# Redesigning a minibinder against an AraC-type DNA-binding protein

The target is an AraC-type DNA-binding protein from Paenibacillus, possibly just one domain of it.

Target sequence: MLMTLMRETGLLQEESASVPGGNVPESPAMLRAKKYLDHHYKDRITLDTLQDISGISKFHLIRMFTETYHLAPHAYQNLLRINYAKEQLLQGKTSADVAAESGFYDQSHFTRAFAGCVGTTPLRYAKAASS

Starting binder: SELLEYLRENGPVQTLIELLTDADEEHREKGISPEEALRRLREDAASNSGDEFARVAAAFFSNKEALERFVEKHADKFTPEERALLEKVIEAI

Backbone model:
């Protein structure tokens, strides 16, 4: 449901992978959390790490991050991973390689997350793009 | 505004899923049981009792029936993957 909404609103369209920079102001705490995700999204990132980076509780962080960027922190991280994955698939890399390089713990996890965000499997996406 | 209304209505669901996703990944990395990961999440929520969502999380992760009712009430808002995670959590309580 959330991933479908993101796709319909253009957050996951073929344009830039970044979350839209709307009129919602970013607090310094939110900017720190977002920058950490932007630079480390291929790594495992816990809410405890984001709590330490932002200086606010992980429970408050989830709410503020979602209000600011319209996505929860792990959903935002997965968006970054999926957008990276789309680029790698277009370069002809296999789904197995792309899953590992994007930071997913296995190909099944990658395939489900990709299909949820993009609306088609990695294999079908790569085939459609290579025509 | 429709997007903001949707996010507001689904805020508690997203908070629950985010917390559970983090706990599920922690149990995989550290090799702890799902029950232990859930226990740690409940302790974290309790120590943040000033936060409304922390109080809601603590209540849900300590009460199987309350979590089941919440999941049933919001069933149309979960993906199959999120539903599977919630069922795993309910079993661990």
């Amino acid at each position: 449901m959330l991933m479908t909404l993101m796709r319909e609103t253009g957050l996951l369209q073929e344009e830039s992978a970044s979350v839209p920079g709307g009129n919602v102001p970013e607090s310094p705490a939110m900017l720190r959390a977002k920058k950490y995700l932007d630079h480390h999204y291929k790594d495992r990132i816990t809410l405890d790490t984001l709590q330490d980076i932002s200086g606010i509780s992980k429970f408050h962080l989830i709410r503020m991050f979602t209000e600011t960027y319209h996505l929860a922190p792990h959903a935002y991280q997965n968006l970054l991973r999926i957008n990276y994955a789309k680029e790698q698939l277009l370069q002809g890399k296999t789904s197995a390689d792309v899953a590992a390089e994007s930071g997913f713990y296995d190909q099944s996890h990658f395939t489900r997350a990709f299909a949820g965000c993009v609306g088609t499997t990695p294999l079908r996406y790569a085939k459609a793009a290579s025509s | 505004s429709e997007l903001l209304e949707y996010l507001r209505e689904n805020g508690p669901v997203q908070t629950l899923i985010e917390l559970l996703t983090d706990a599920d990944e922690e149990h995989r990395e550290k090799g702890i049981s799902p029950e232990e990961a859930l226990r740690r999440l409940r302790e974290d929520a309790a120590s943040n009792s000033g936060d409304e969502f922390a109080r809601v999380a603590a209540a849900f992760f300590s009460n199987k029936e309350a979590l089941e009712r919440f999941v049933e009430k919001h069933a149309d808002k979960f993906t199959p993957e999120e539903r599977a995670l919630l069922e795993k959590v309910i079993e661990a309580i």

All structures and binding changes here are predicted by computer, not measured.

## E18K, L19M

Problem: In the binder's first helix, Glu18 hydrogen-bonds to target His74 and lies against Leu47, Ile62, Ala72 and Pro73. Binder Leu19 touches target Phe59 and Ile62. Is this mutant predicted to attach better than its parent, the starting design?

Solution: No, far less well, and no reliable bound structure emerges. Lysine probably cannot replace the acid as a hydrogen-bond acceptor, though L19M may contribute.

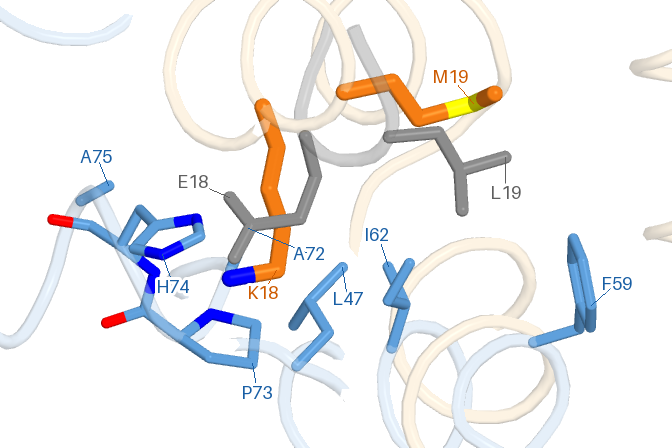
E18K and L19M on the parent's pose near target Phe59, Ile62 and His74, with old side chains gray, new ones orange and target residues blue. In every panel, a dashed line is a polar contact in that particular model; the description keeps to bonds found in a majority of the models.

## Y6L, A54G, K77Y

Problem: Binder Ala54, in helix 3, rests on target Phe59; binder Tyr6 and Lys77 have no consistent partner. Does predicted binding strengthen or weaken?

Solution: It weakens, and the binder's placement is uncertain. Glycine removes a methyl group and tends to loosen helices, which may matter here.

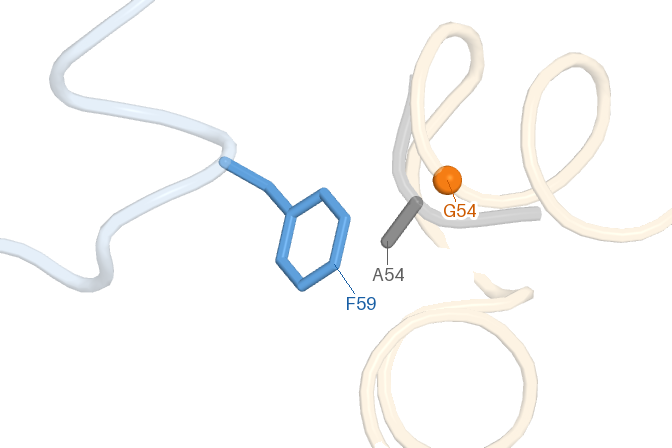
A54G beside target Phe59.

## L4I, Q14D, N48G

Problem: Binder Asn48, in helix 2, touches target Phe59. Binder Gln14 grazes target Ala72, and binder Leu4 makes no lasting contact. Does predicted binding go up, down or stay flat?

Solution: Sharply down, with no dependable pose. Losing a side chain against Phe59 is one possible cause.

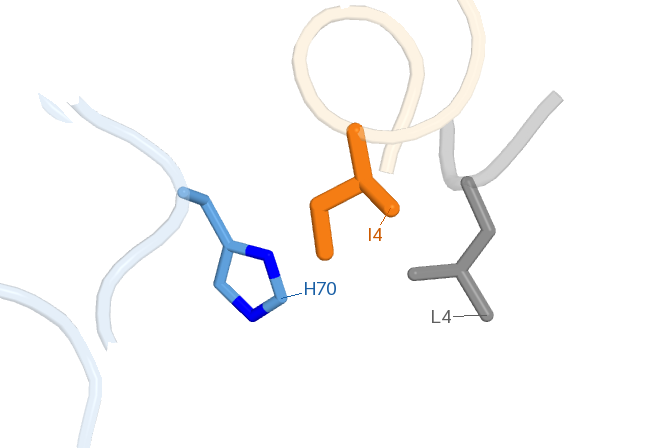
L4I on the parent's pose, near target His70.

## E18P, E29K, D51N

Problem: Binder Glu18 bonds to target His74, and binder Glu29 pairs with target Arg44. The binder's loop residue Asp51 brushes target Ser57, Phe59 and His60. Should we expect tighter attachment?

Solution: No, predicted attachment is weaker and the pose unresolved. Proline likely strains the helix while removing the acid, and lysine may repel Arg44.

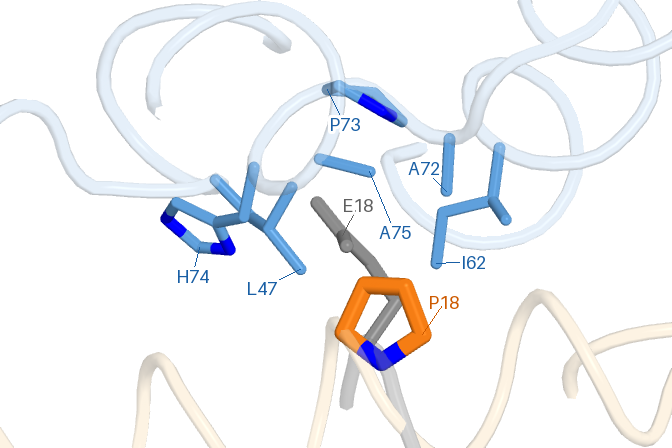
E18P on the parent's pose, near target Ile62, Pro73 and His74.

## L7I, L19I, N48H

Problem: Binder Leu19 and Asn48 both meet target Phe59, with Leu19 also reaching Ile62. Binder Leu7 has no regular contact. Is the mutant predicted to bind more strongly or more weakly?

Solution: More weakly. Without a trustworthy pose, contacts cannot show which replacement is responsible.

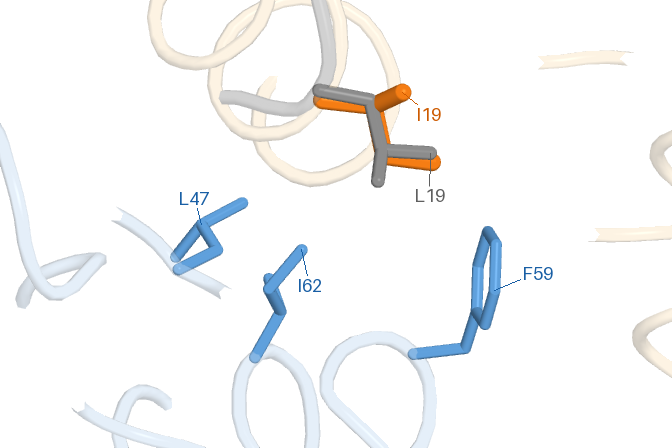
L19I on the parent's pose, near target Leu47, Phe59 and Ile62.

## E18P, L19Y, R28M

Problem: Binder Glu18 holds target His74, binder Leu19 touches target Phe59 and Ile62, and binder Arg28 hydrogen-bonds to target Tyr105. Up, down or flat for predicted binding?

Solution: Far down, with no convincing placement. Proline and methionine cannot make the old hydrogen bonds, and tyrosine may crowd the site.

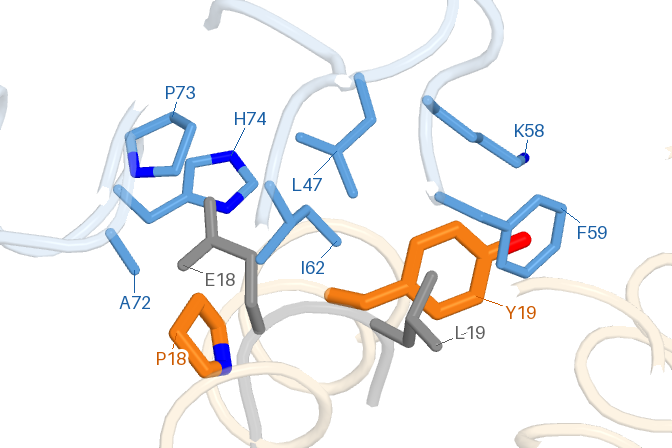
E18P and L19Y on the parent's pose, near target Phe59, Ile62 and His74.

## E29K, A57Y, K77G

Problem: Binder Glu29 forms a salt bridge with target Arg44, binder Ala57 skims target Phe59, and binder Lys77 has no stable partner. Is better attachment predicted?

Solution: No, much poorer, and the pose is unclear. Charge reversal beside Arg44 or extra bulk beside Phe59 could be responsible.

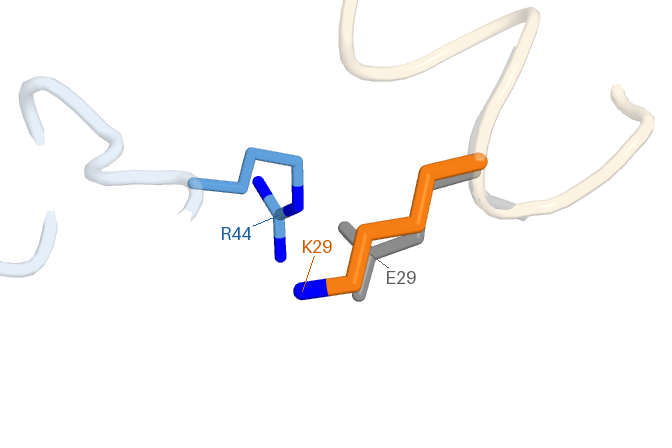
E29K on the parent's pose, beside target Arg44.

## G11M, Q14V, A23Q

Problem: In the binder's first helix, Gly11 and Ala23 lack steady contacts, while Gln14 grazes target Ala72. Do the replacements strengthen or weaken predicted binding?

Solution: They strengthen it, and this mutant becomes the parent. Binder Met11 lies against target Arg63 and Thr66, Val14 only skims the surface, and Gln23 finds no partner. The binder shifts, bringing its Leu3 onto target Met6 and His70 and its Leu4 onto Glu67, although its Glu18 loses the bond to His74's side chain. Methionine plausibly fills space that glycine left empty, but its effect is not isolated.

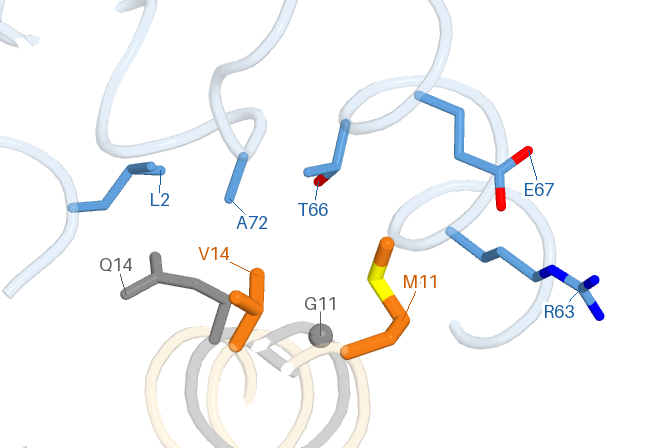
Q14V and G11M near target Arg63, Thr66 and Ala72.

## T15V, N48H, F53D

Problem: Binder Thr15 touches target Ile62, binder Asn48 touches target Phe59, and binder Phe53 leans on target Arg63. Is predicted binding up, down or flat?

Solution: Up, so all three carry forward. Binder Val15 offers Ile62 a wholly nonpolar neighbour. Binder His48 keeps Phe59 and hydrogen-bonds to target Gln51. Binder Asp53 forms a salt bridge with Arg63 and a hydrogen bond to target His60. Better-matched chemistry probably explains the shared gain. N48H also appeared in a weaker mutant, so context seems to matter.

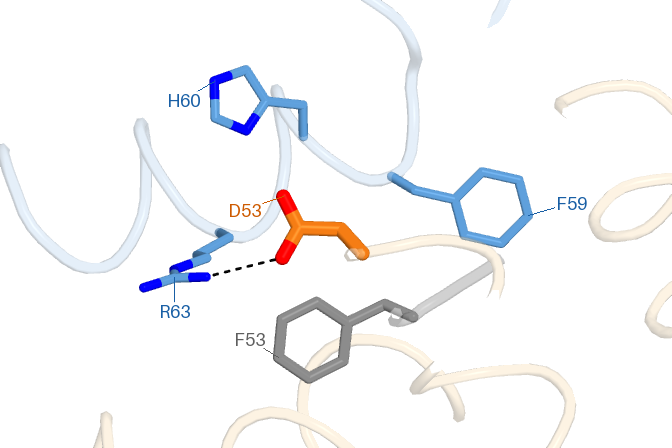
F53D near target Phe59, His60 and Arg63.

## A45G, D53E, A54Q

Problem: Binder Ala45 and Ala54 rest on target Phe59, while binder Asp53 engages target His60 and Arg63. Does the modelled mutant attach better?

Solution: No, far less well. Binder Gly45 loses Phe59, Glu53 keeps the salt bridge but loses His60, and Gln54 meets both rings as the pose shifts. This patch seems sensitive to side-chain size.

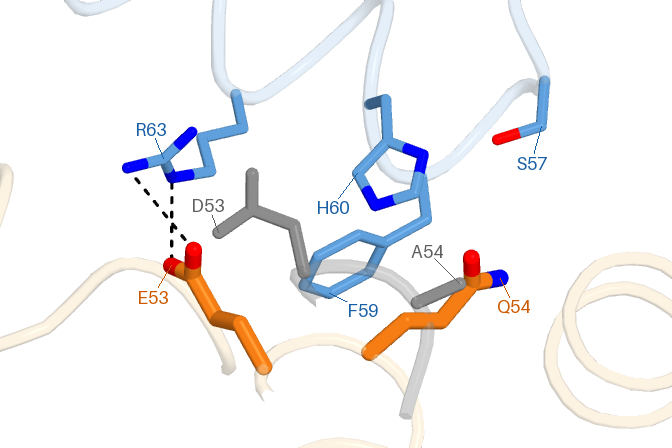
D53E and A54Q near target Phe59, His60 and Arg63, with the old binder laid onto the new pose.

## L19I, F78L

Problem: Binder Leu19 touches target Lys58, Phe59 and Ile62, and the binder's loop residue Phe78 touches target Met1. Is binding predicted to strengthen or weaken?

Solution: It strengthens, giving a new parent. Binder Ile19 keeps only Phe59, and Leu78 stays on Met1. Binder Glu18 regains its bond to target His74's side chain as binder Asp22 loses its own. These contacts do not clearly explain the gain, and L19I featured in an earlier loss, so isoleucine is not automatically better.

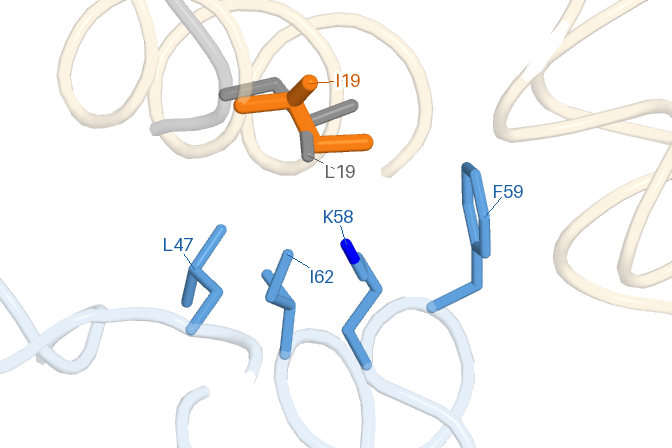
L19I near target Lys58, Phe59 and Ile62.

## R8E, N10L, E82Q

Problem: Binder Arg8 pairs with target Glu67, binder Glu82 in helix 5 hydrogen-bonds to target Met1's backbone, and binder Asn10 has no fixed partner. Up, down or flat in the prediction?

Solution: Steeply down. Binder Glu8 and Gln82 lose those contacts, Leu10 merely grazes target Leu2, and the pose moves. An acid at position 8 probably repels Glu67.

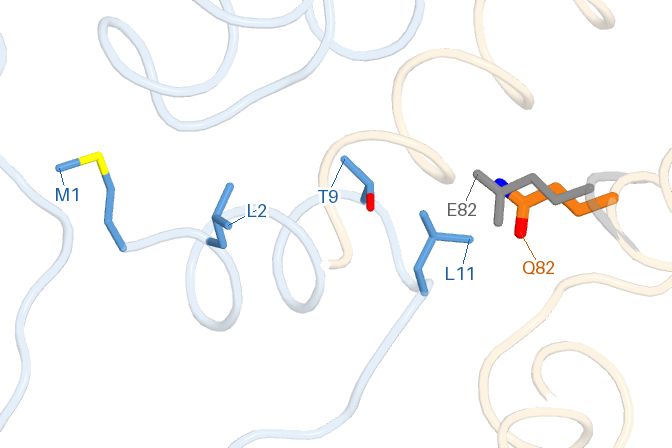
E82Q near target Met1 and Leu2.

## E18D, D44V, F60L

Problem: Binder Glu18 bonds to both backbone and side chain of target His74. Binder Asp44 pairs with target Lys58, and binder Phe60 has no consistent contact. Is attachment expected to improve?

Solution: No, it is predicted to be much worse. Binder Asp18 keeps the backbone bond but loses His74's side-chain bond and target Pro73, probably because it is shorter. Binder Val44 touches target Phe59 but cannot form a salt bridge; Leu60 gains nothing.

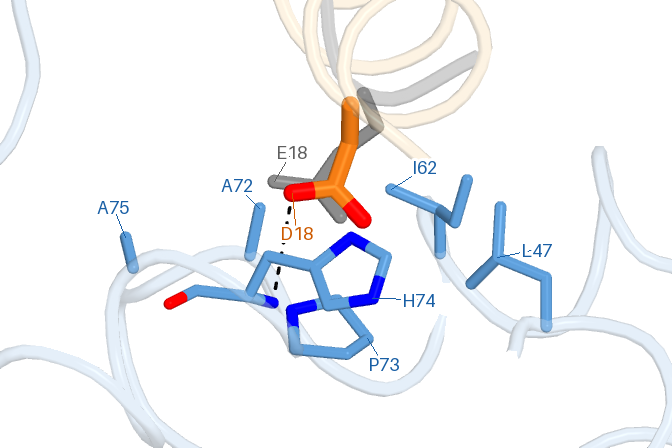
E18D near target Ala72, Pro73 and His74.

## V15F, H48Q

Problem: Binder Val15 sits against target Phe59 and Ile62. Binder His48 touches target Ser57 and Phe59 and hydrogen-bonds to Gln51. Stronger or weaker predicted binding?

Solution: Much weaker. Binder Phe15 additionally reaches target Arg63, but Gln48 loses the Gln51 bond, and binder Glu18 loses its bond to target His74's side chain. The larger ring may disturb its neighbours' fit.

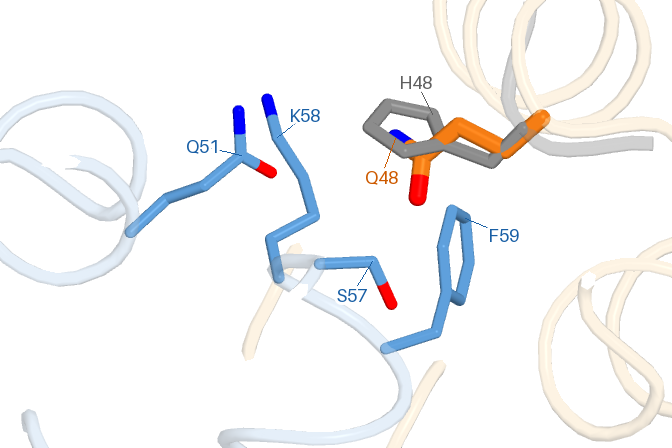
H48Q near target Gln51, Ser57 and Phe59.

## E18D, D44V, K88R

Problem: Binder Glu18 and Asp44 engage target His74 and Lys58 respectively, while binder Lys88 has no steady partner. Does modelled binding go up, down or stay flat?

Solution: Far down. Binder Asp18 and Val44 lose the same contacts as before, and Arg88 adds none. The repeat points to the shared pair without separating them.

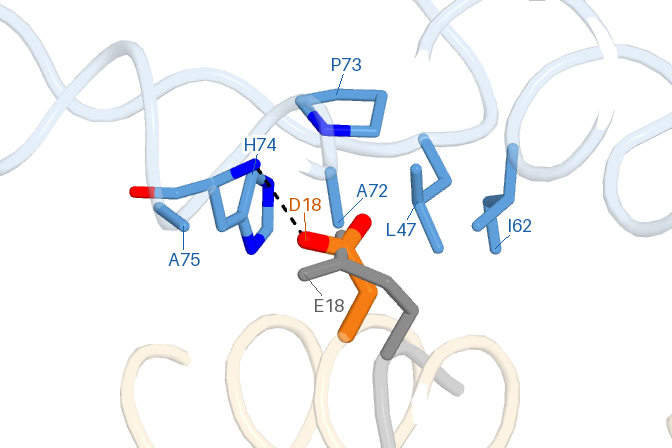
E18D beside target Ile62, Pro73 and His74.

## N10L, E18D, A54G

Problem: Binder Asn10 lacks a regular contact, binder Glu18 holds target His74, and binder Ala54 touches target Phe59. Does this mutant attach better in the prediction?

Solution: No, far worse. Binder Leu10 gains target Met1, but Gly54 hardly reaches Phe59, and Asp18 again bonds only to His74's backbone. Both shortened residues may contribute.

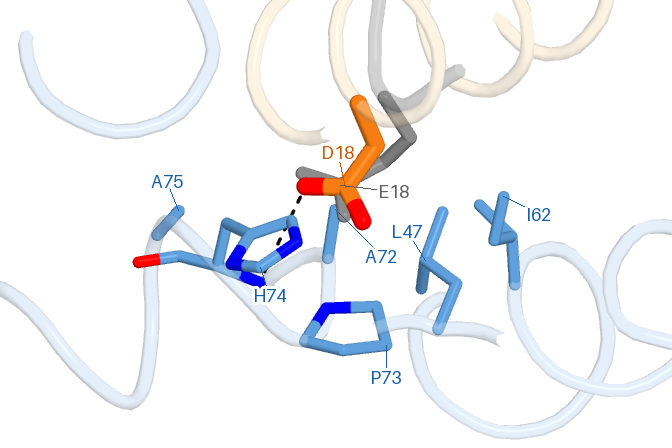
E18D near target Ala72, His74 and Ala75.

## R8E, E18D, S47K

Problem: Binder Arg8 pairs with target Glu67, binder Glu18 bonds to target His74, and binder Ser47 has no lasting contact. Is predicted binding strengthened or weakened?

Solution: Weakened. Binder Glu8 loses the salt bridge, Lys47 finds no partner, and the pose shifts. Binder Asp18 again misses target Pro73 and the bond to His74's side chain. Every E18D mutant fares worse, suggesting that reach matters as well as charge.

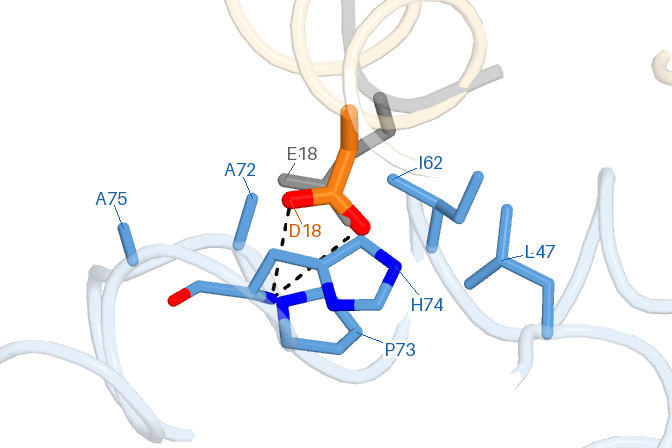
E18D near target Leu47, Pro73 and His74.

## L3I, Y6E, D22P

Problem: Binder Leu3 touches target Leu5 and Leu11, and binder Tyr6 also meets Leu5. Binder Asp22 hydrogen-bonds to target Leu47's backbone and touches His74. Is the prediction up, down or flat?

Solution: Sharply down. Binder Ile3 only brushes target Glu8 and Thr9, while Glu6 and Pro22 lose their contacts. An acid probably suits the leucine patch poorly, and proline may distort the helix.

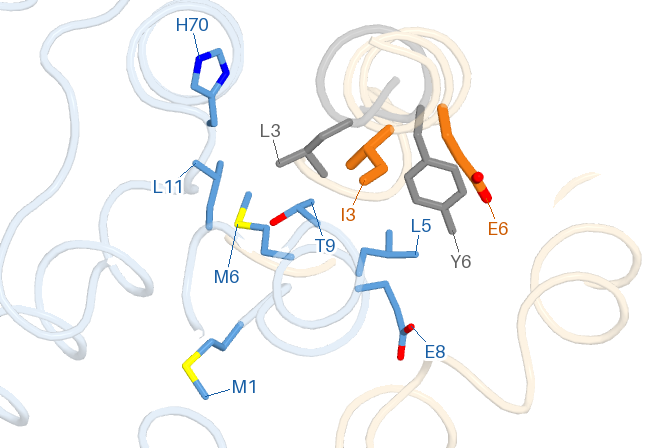
L3I and Y6E near target Leu5, Glu8, Thr9 and Leu11.

## What the predictions favor

The best design carries G11M, Q14V, T15V, L19I, A23Q, N48H, F53D and F78L. It is predicted to bind far better than the start, with a confidently modelled interface.

Final binder: SELLEYLRENMPVVVLIEILTDQDEEHREKGISPEEALRRLREDAASHSGDEDARVAAAFFSNKEALERFVEKHADKLTPEERALLEKVIEAI

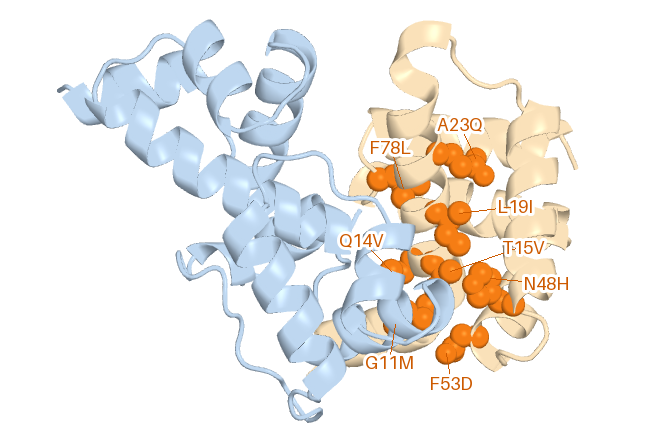
The final complex, with the target pale blue, the binder pale orange and side chains that differ from the start as orange spheres.

Because replacements always come in groups, individual preferences are inferences. Around target Phe59 and Ile62, the predictions favor modest nonpolar binder residues: Val15, Ile19, Ala54 and Ala57. Binder Met11 covers target Arg63 and Thr66, while binder Leu3, Tyr6 and Leu78 meet the target's nonpolar N-terminal residues.

Polar partners appear to need the right charge and length. The predictions favor binder Glu18 at target His74, Asp22 at Leu47's backbone, Asp44 at Lys58, His48 at Gln51, Asp53 at His60 and Arg63, Arg8 at Glu67, and Glu82 at Met1's backbone.

They disfavor shortening or replacing binder Glu18, reversing salt-bridge charges, putting proline in the first helix, and placing glycine or bulky new rings against target Phe59.